# Reading a minibinder interface on an IS30 family transposase

The binder covered a patch of β-strands and neighbouring loops on an IS30 family transposase from Lactobacillales, a surface of nonpolar side chains mixed with charged ones. The design was a 73-residue minibinder that made contact through its first two helices.

Target sequence (possibly a single domain): MDQRCPDVLSREEFGHWELDLVIGKKTKGEPCLITLVERKTRKFLTKKTWKWDADSIVKSVKKVILKEGQACFKTLTTDNGSEFSKLSQLEYALKDLEVFFAHA

Starting binder: SEERKERIFSLFDFLQKLNDEASKKKGVDAKEQKRLLKELMDFMEEQIKKYGKSLSKEELKKLAKEFVKKKYQ

Here is the predicted structure of the unmutated complex.
Amino acid sequence: MDQRCPDVLSREEFGHWELDLVIGKKTKGEPCLITLVERKTRKFLTKKTWKWDADSIVKSVKKVILKEGQACFKTLTTDNGSEFSKLSQLEYALKDLEVFFAHA
Amino acid sequence: SEERKERIFSLFDFLQKLNDEASKKKGVDAKEQKRLLKELMDFMEEQIKKYGKSLSKEELKKLAKEFVKKKYQ
Repeated sequence: MDQRCPDVLSREEFGHWELDLVIGKKTKGEPCLITLVERKTRKFLTKKTWKWDADSIVKSVKKVILKEGQACFKTLTTDNGSEFSKLSQLEYALKDLEVFFAHA
Repeated sequence: SEERKERIFSLFDFLQKLNDEASKKKGVDAKEQKRLLKELMDFMEEQIKKYGKSLSKEELKKLAKEFVKKKYQ
């Protein structure tokens, strides 16, 4: 768990992730890949998701965070897509995580 | 269909690993890595649509490797 968080970076500098989707077929409900890119290190994580919808996406993001270690995630930033509409639930479920919705 | 979704879904781990390995060898940044992963995903959906069940999973993996090789030269 601690090996996933670079100890050499200050706590303030690490843990800020950009969340996005890679979609093969651009149809709602289709399988997709969630991508997470850490802002400072550019660490690239993916998680396959059976359905392109808000419920499935929030579940998949939670799984990635728990697998990598909750301490590695301070913020998630994503766009205003409807598929991300339930991500704020993670702030409720996971201590000290903040979710931000940015405009491209 | 459900079967088509299962075929592409079962390939995702292979595709992301293939893309990650190729991206590290070429030294591309995360933005370019994500763009190329999308191109690979689009290509694979097209192959599954075009050939249906006539291509095995291993044949689809071979096509993916050839696609990535051409994209990275």

All structures and binding effects here were model predictions, and experiments might show something different. Each candidate was built on and compared with the reference, meaning the best design up to that point. Mutations always refer to the binder.

## 1. p.Phe9Tyr/p.Asp42Tyr

Binder Phe9 lay against target Pro31, Lys48, Thr49 and Trp50, while Asp42 only grazed target Ile23 and Gly24. The modelled interaction was essentially unchanged, so the starting design remained the reference. Tyr9 kept the same partners, suggesting room for a hydroxyl on the ring, and Tyr42 merely brushed target Gly24.

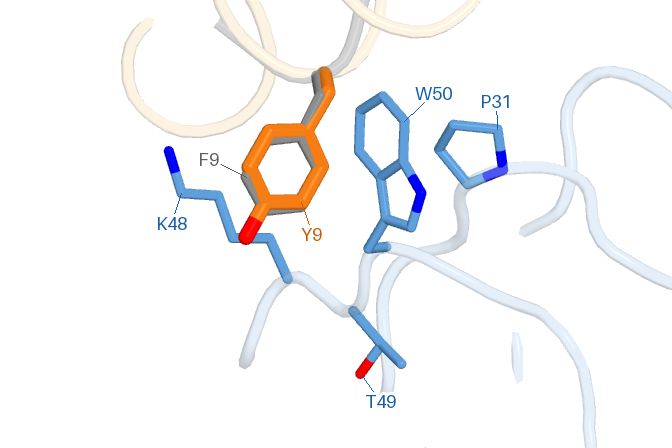
Binder p.Phe9Tyr beside target Pro31, Lys48, Thr49 and Trp50, with the old side chain gray, the new one orange and target residues blue. In every panel, a dashed line is a polar contact in that particular model; only those that persist from model to model count as bonds in the text.

## 2. p.Arg4Met/p.Lys34Tyr

Binder Arg4 formed a salt bridge with target Glu30. Lys34 formed another with target Asp20 and rested on target Thr35 and Phe44. The candidate was expected to be a far weaker binder and was dropped. It had no reliable pose, plausibly because both charge pairs were removed at once.

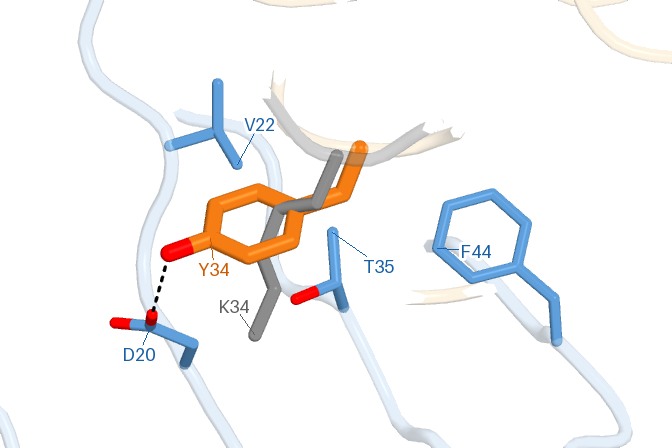
Binder p.Lys34Tyr with target Asp20, Val22, Thr35 and Phe44.

## 3. p.Lys5Arg/p.Met41Ala

Binder Lys5 contacted target Glu30, Pro31 and Trp50, and Met41 covered target Val22, Gly24 and Leu33. Predicted binding held about level, and the reference stayed. Arg5 added a hydrogen bond to the backbone of target Gly29, whereas Ala41 scarcely reached target Gly24. Either a gain offset a loss, or neither mattered much.

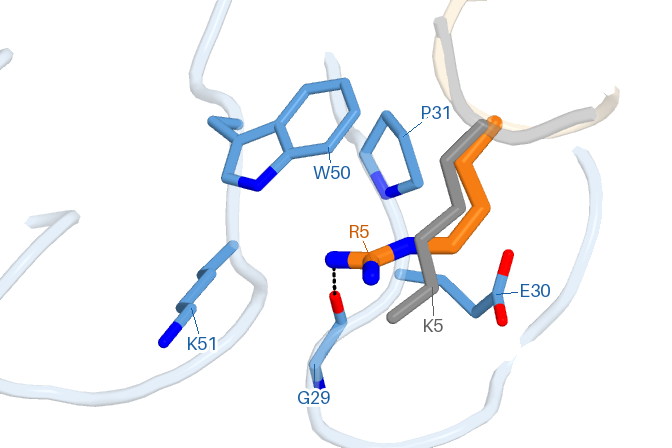
Binder p.Lys5Arg with target Gly29, Glu30, Pro31, Trp50 and Lys51.

## 4. p.Phe12Met/p.Gln33Arg

Binder Phe12 sat on target Pro31, Cys32, Leu33 and Lys48, and Gln33 leaned on target Phe44. The modelled interaction got stronger, making this the new reference. Both replacements kept their partners, and binder Phe9 gained a backbone hydrogen bond to target Lys48. Flexible methionine may have let helix 1 settle better, and arginine can stack against an aromatic ring, but their contributions could not be separated.

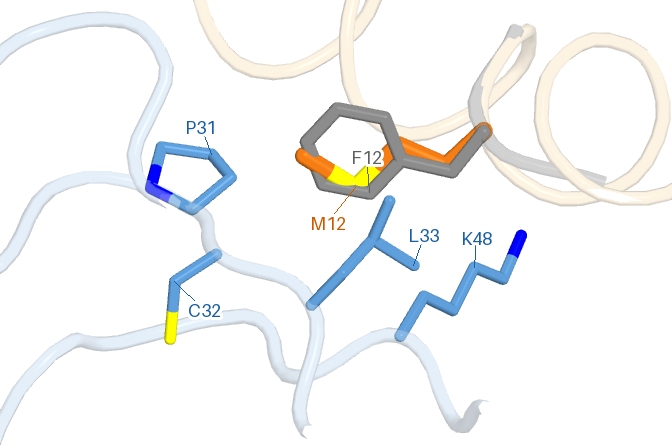
Binder p.Phe12Met with target Pro31, Cys32, Leu33 and Lys48.

## 5. p.Glu6Lys/p.Met41Gln

Binder Glu6 rested against target Trp50, and Met41 against target Val22, Gly24 and Leu33. This pair gave a much weaker modelled interaction and was discarded. Lys6 still touched target Trp50, but Gln41 only skimmed its neighbours, and binder Gln16 lost a hydrogen bond to target Thr46. Since alanine had been tolerated at 41, lost packing alone seemed an unlikely cause. A polar amide on a nonpolar patch, or the charge reversal at 6, may have been responsible.

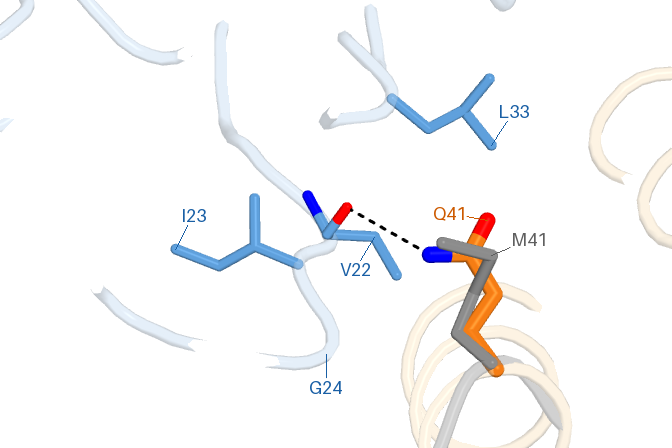
Binder p.Met41Gln with target Val22, Ile23, Gly24 and Leu33.

## 6. p.Glu6Lys/p.Ile8Tyr

The mutation at binder Glu6, next to target Trp50, was now paired with one at Ile8, which touched target Pro31. A far weaker binder was predicted, leaving the reference in place. No dependable complex emerged. Tyrosine may have been too bulky, or Lys6 unwelcome near the target's lysines.

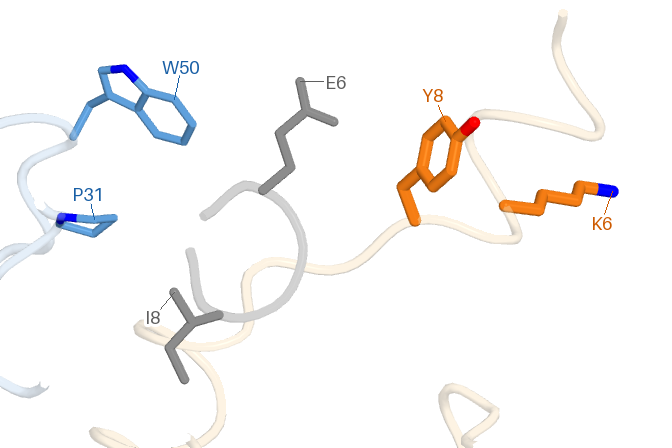
Binder p.Ile8Tyr and p.Glu6Lys near target Pro31 and Trp50, with the candidate laid onto the earlier design's pose.

## 7. p.Ile8Tyr/p.Met41Gln

This candidate replaced binder Ile8, on target Pro31, and Met41, on target Val22, Gly24 and Leu33. The modelled interaction became much weaker, and it was set aside. Its placement was uncertain. Every pairing of Lys6, Tyr8 and Gln41 had now fared badly, suggesting that more than one of them was harmful.

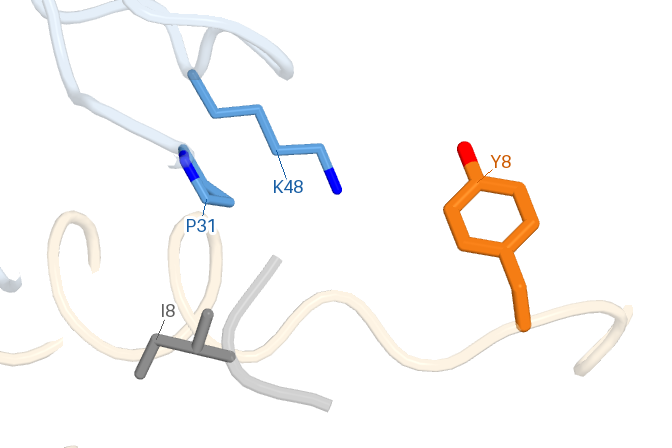
Binder p.Ile8Tyr near target Pro31 and Lys48, superimposed on the earlier design's pose.

## 8. p.Phe9Met/p.Leu37Pro

Binder Phe9 occupied the site formed by target Pro31, Lys48, Thr49 and Trp50, while Leu37 contacted target Val22 and Leu33. The result was expected to be a much weaker binder and was not kept. No convincing pose was found. Proline lacks the backbone NH that a helix needs and probably distorted helix 2, though losing the ring at 9 may also have hurt.

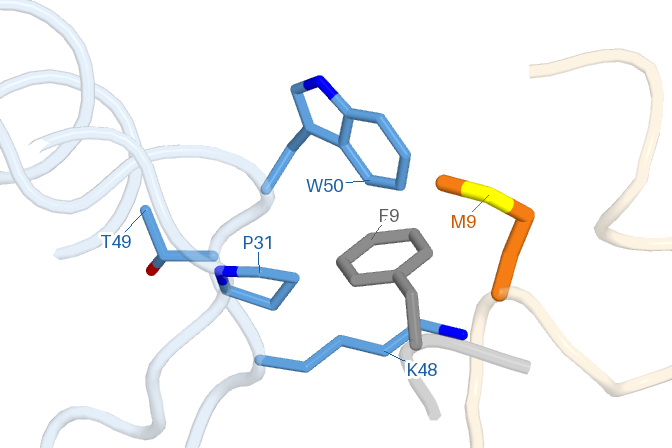
Binder p.Phe9Met with target Pro31, Lys48, Thr49 and Trp50, overlaid on the earlier design's pose.

## 9. p.Lys26Tyr/p.Glu45Met

Binder Lys26 had no consistent target contact. Glu45 touched target Gly24 and sat near the like-charged target Glu30. This candidate was expected to be a stronger binder and became the reference. Met45 lay against target Gly24 and Lys25, while Tyr26 stayed off the interface. Relief of charge repulsion was one possible reason, although the binder also lost contacts, including the salt bridge from Arg4 to target Glu30.

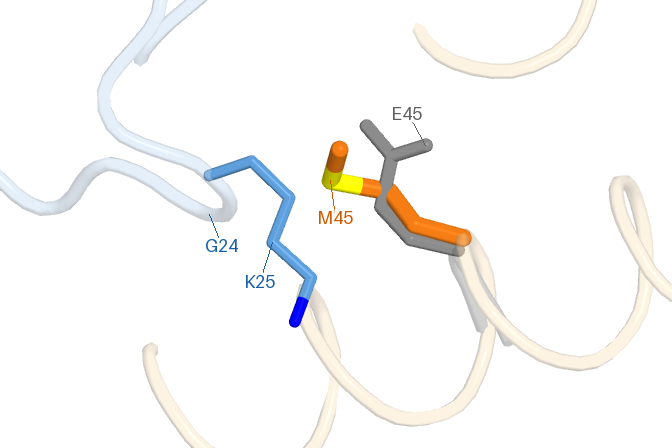
Binder p.Glu45Met with target Gly24 and Lys25.

## 10. p.Gln16Tyr/p.Arg33Ile

Binder Gln16 touched target Leu33 and hydrogen-bonded to target Thr46, and Arg33 lay on target Phe44. The modelled interaction got far weaker, so the reference stood. The complex was too uncertain to read contacts from. Tyrosine may have crowded the strand surface, or isoleucine may have suited the target's ring poorly.

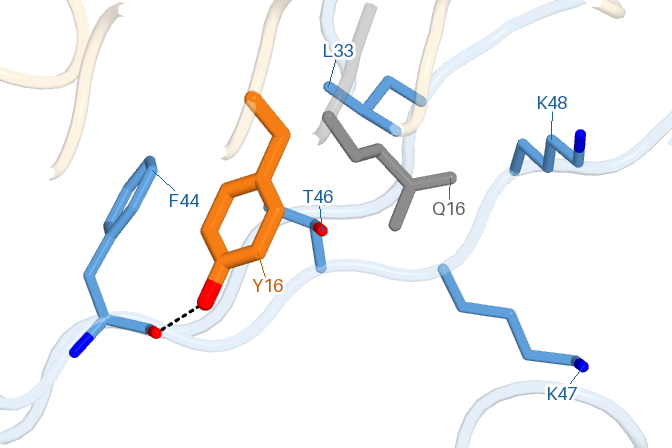
Binder p.Gln16Tyr with target Leu33, Phe44, Thr46, Lys47 and Lys48.

## 11. p.Glu2Tyr/p.Phe9Gln

Binder Glu2 just brushed target Trp50, whereas Phe9 was seated among target Pro31, Lys48, Thr49 and Trp50. Predicted to be a far weaker binder, the candidate was dropped. It lacked a trustworthy pose. Given how peripheral position 2 was, exchanging the ring at 9 for a polar amide seemed the likelier cause.

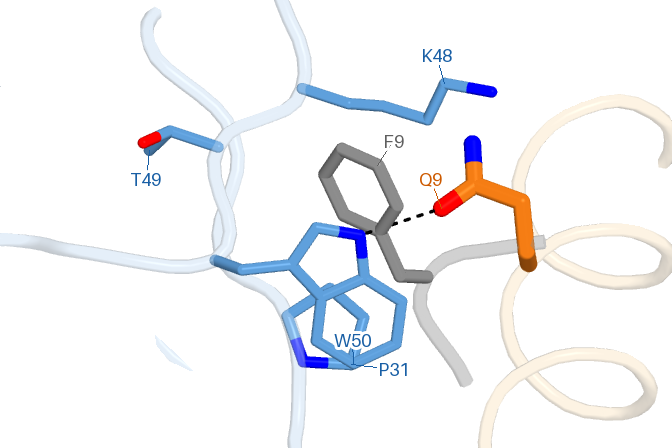
Binder p.Phe9Gln with target Pro31, Lys48, Thr49 and Trp50.

## 12. p.Phe9Trp/p.Met45Val

Binder Phe9, in that same site beside target Trp50, was mutated along with Met45, which touched target Gly24 and Lys25. The modelled interaction hardly moved, and the reference was retained. Trp9 preserved the packing and the backbone hydrogen bond to target Lys48, consistent with a site that accepted various aromatic rings. Val45 made no lasting contact, hinting that packing at 45 mattered little.

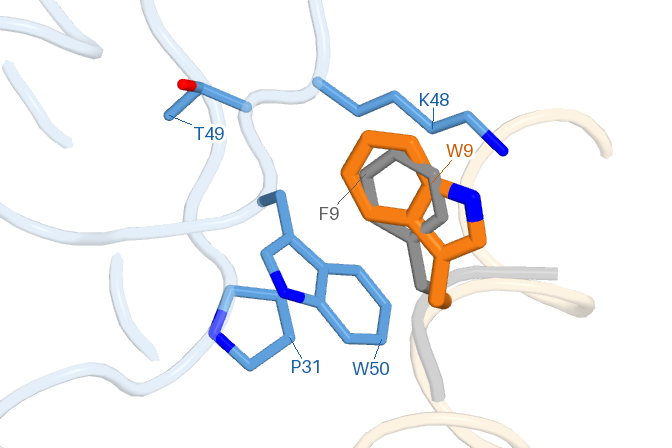
Binder p.Phe9Trp with target Pro31, Lys48, Thr49 and Trp50.

## 13. p.Asp13Met/p.Arg33Lys

Binder Asp13 formed a salt bridge with target Lys48, and Arg33 contacted target Phe44. A much weaker modelled interaction ruled this candidate out. It had no well-defined binding mode. Losing the salt bridge was a plausible cause, but lysine also lacks the flat end group that lets arginine or glutamine lie against a ring.

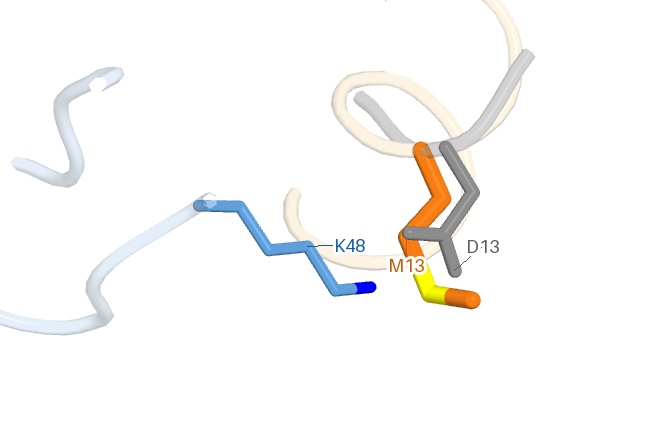
Binder p.Asp13Met near target Lys48, with the candidate placed on the earlier design's pose.

## 14. p.Glu6Asp/p.Leu37Val

Binder Glu6 touched target Trp50, and Leu37 now spanned target Val22 and Phe44. The candidate was expected to be a weaker binder and was not carried forward. Asp6 hardly reached target Trp50, and binder Val37 kept target Val22 but lost Phe44. Both replacements were shorter and less helix-friendly, which probably loosened the fit.

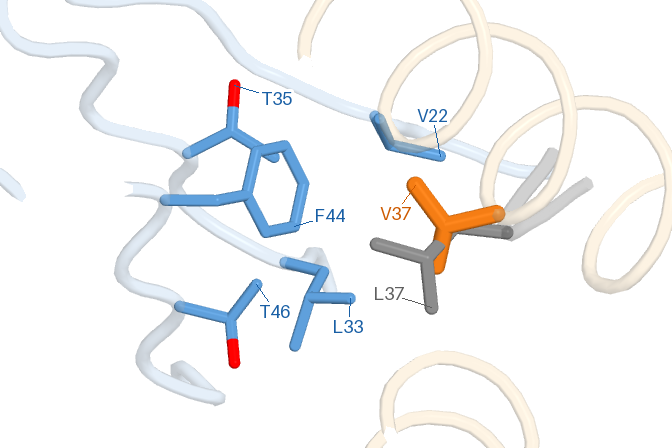
Binder p.Leu37Val with target Val22, Leu33, Thr35, Phe44 and Thr46.

## 15. p.Glu2Gln/p.Lys34Arg

Binder Glu2 lay at the fringe of target Trp50, while Lys34 paired with target Asp20 and touched Thr35 and Phe44. The modelled interaction was neither stronger nor weaker, so the reference held. Gln2 settled against target Trp50, and Arg34 kept the salt bridge while adding a hydrogen bond to the backbone of target Leu21. The extra contacts brought no evident gain, and either positive side chain seemed adequate at 34.

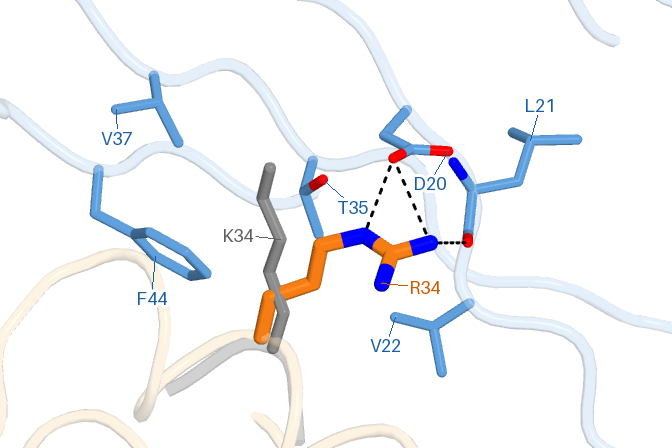
Binder p.Lys34Arg with target Asp20, Leu21, Val22, Thr35, Val37 and Phe44.

## 16. p.Gln16Ile/p.Met45Glu

Binder Gln16 contacted target Leu33 and hydrogen-bonded to the side chain and backbone of target Thr46. Met45, on target Gly24 and Lys25, reverted to its original glutamate. The modelled interaction got stronger, and this became the reference. Ile16 packed against target Leu33 and Thr46 without those hydrogen bonds, so a compact nonpolar group may have suited the spot better. Binder Arg4 regained its salt bridge with target Glu30. Glu45 was again near that same acid, casting doubt on charge relief as the explanation for candidate 9.

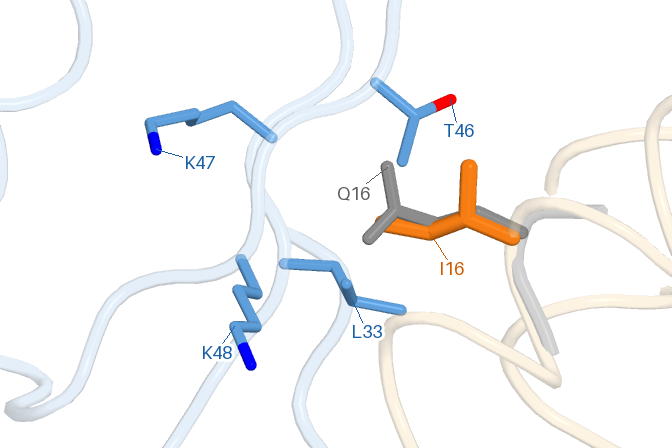
Binder p.Gln16Ile with target Leu33, Thr46, Lys47 and Lys48.

## 17. p.Lys5Ile/p.Met12Phe

Binder Lys5 touched target Glu30, Pro31 and Trp50 and by now hydrogen-bonded to the backbone of target Gly29. Met12 lay on target Pro31, Cys32, Leu33 and Lys48. The candidate was expected to be a far weaker binder and was rejected. Ile5 lost target Gly29 and Glu30. Phe12 kept the same partners, but the backbone hydrogen bond from binder Phe9 to target Lys48 vanished. That mirrored candidate 4 and hinted that methionine seated the helix better, though the lost lysine could equally have mattered.

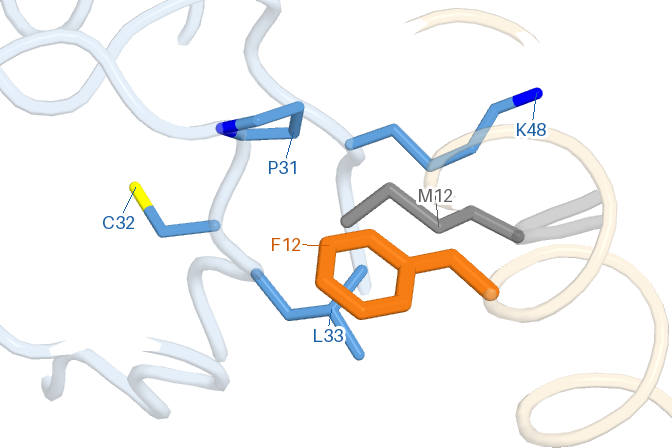
Binder p.Met12Phe with target Pro31, Cys32, Leu33 and Lys48.

## The resulting design

Candidate 16 was the best overall, carrying p.Phe12Met/p.Gln16Ile/p.Lys26Tyr/p.Gln33Arg relative to the start. It was expected to be a far stronger binder than the starting design, and its interface was predicted with confidence.

Final binder: SEERKERIFSLMDFLIKLNDEASKKYGVDAKERKRLLKELMDFMEEQIKKYGKSLSKEELKKLAKEFVKKKYQ

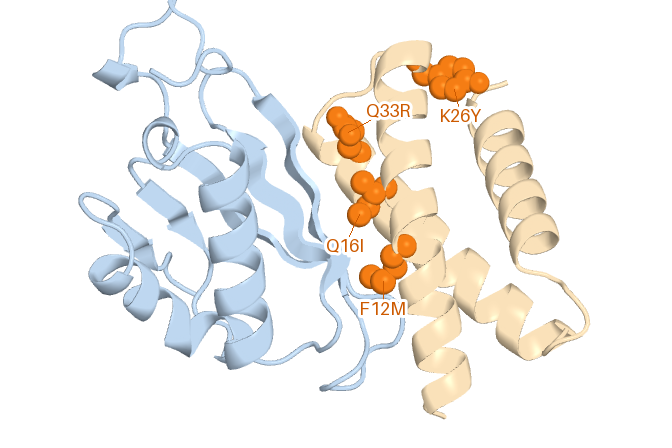
The whole final complex, with the target pale blue, the binder pale orange and side chains that differ from the start as orange spheres.

## What the predictions favored on this target

Because mutations came in pairs, these preferences were inferences. On binder helix 1, the predictions favored an aromatic ring at 9 against target Pro31 and Trp50, methionine at 12 over target Pro31, Cys32 and Leu33, and isoleucine at 16 on target Leu33 and Thr46. On helix 2, they favored leucine at 37, reaching target Val22, Leu33 and Phe44, and arginine at 33 against target Phe44. Methionine or alanine served at binder position 41, position 45 was permissive, and contacts did not explain any role for Tyr26.

Around that core, the predictions favored keeping complementary charges: binder Arg4 and a lysine or arginine at 5 near target Glu30, binder Asp13 opposite target Lys48, and a lysine or arginine at 34 opposite target Asp20.

The binder changes to avoid, each seen only alongside another mutation, were losing those charges, removing the ring at 9, placing tyrosine at 8 or 16, putting glutamine at 41, reversing the charge at 6, shortening 6 or 37, using isoleucine or lysine at 33, and introducing proline into helix 2.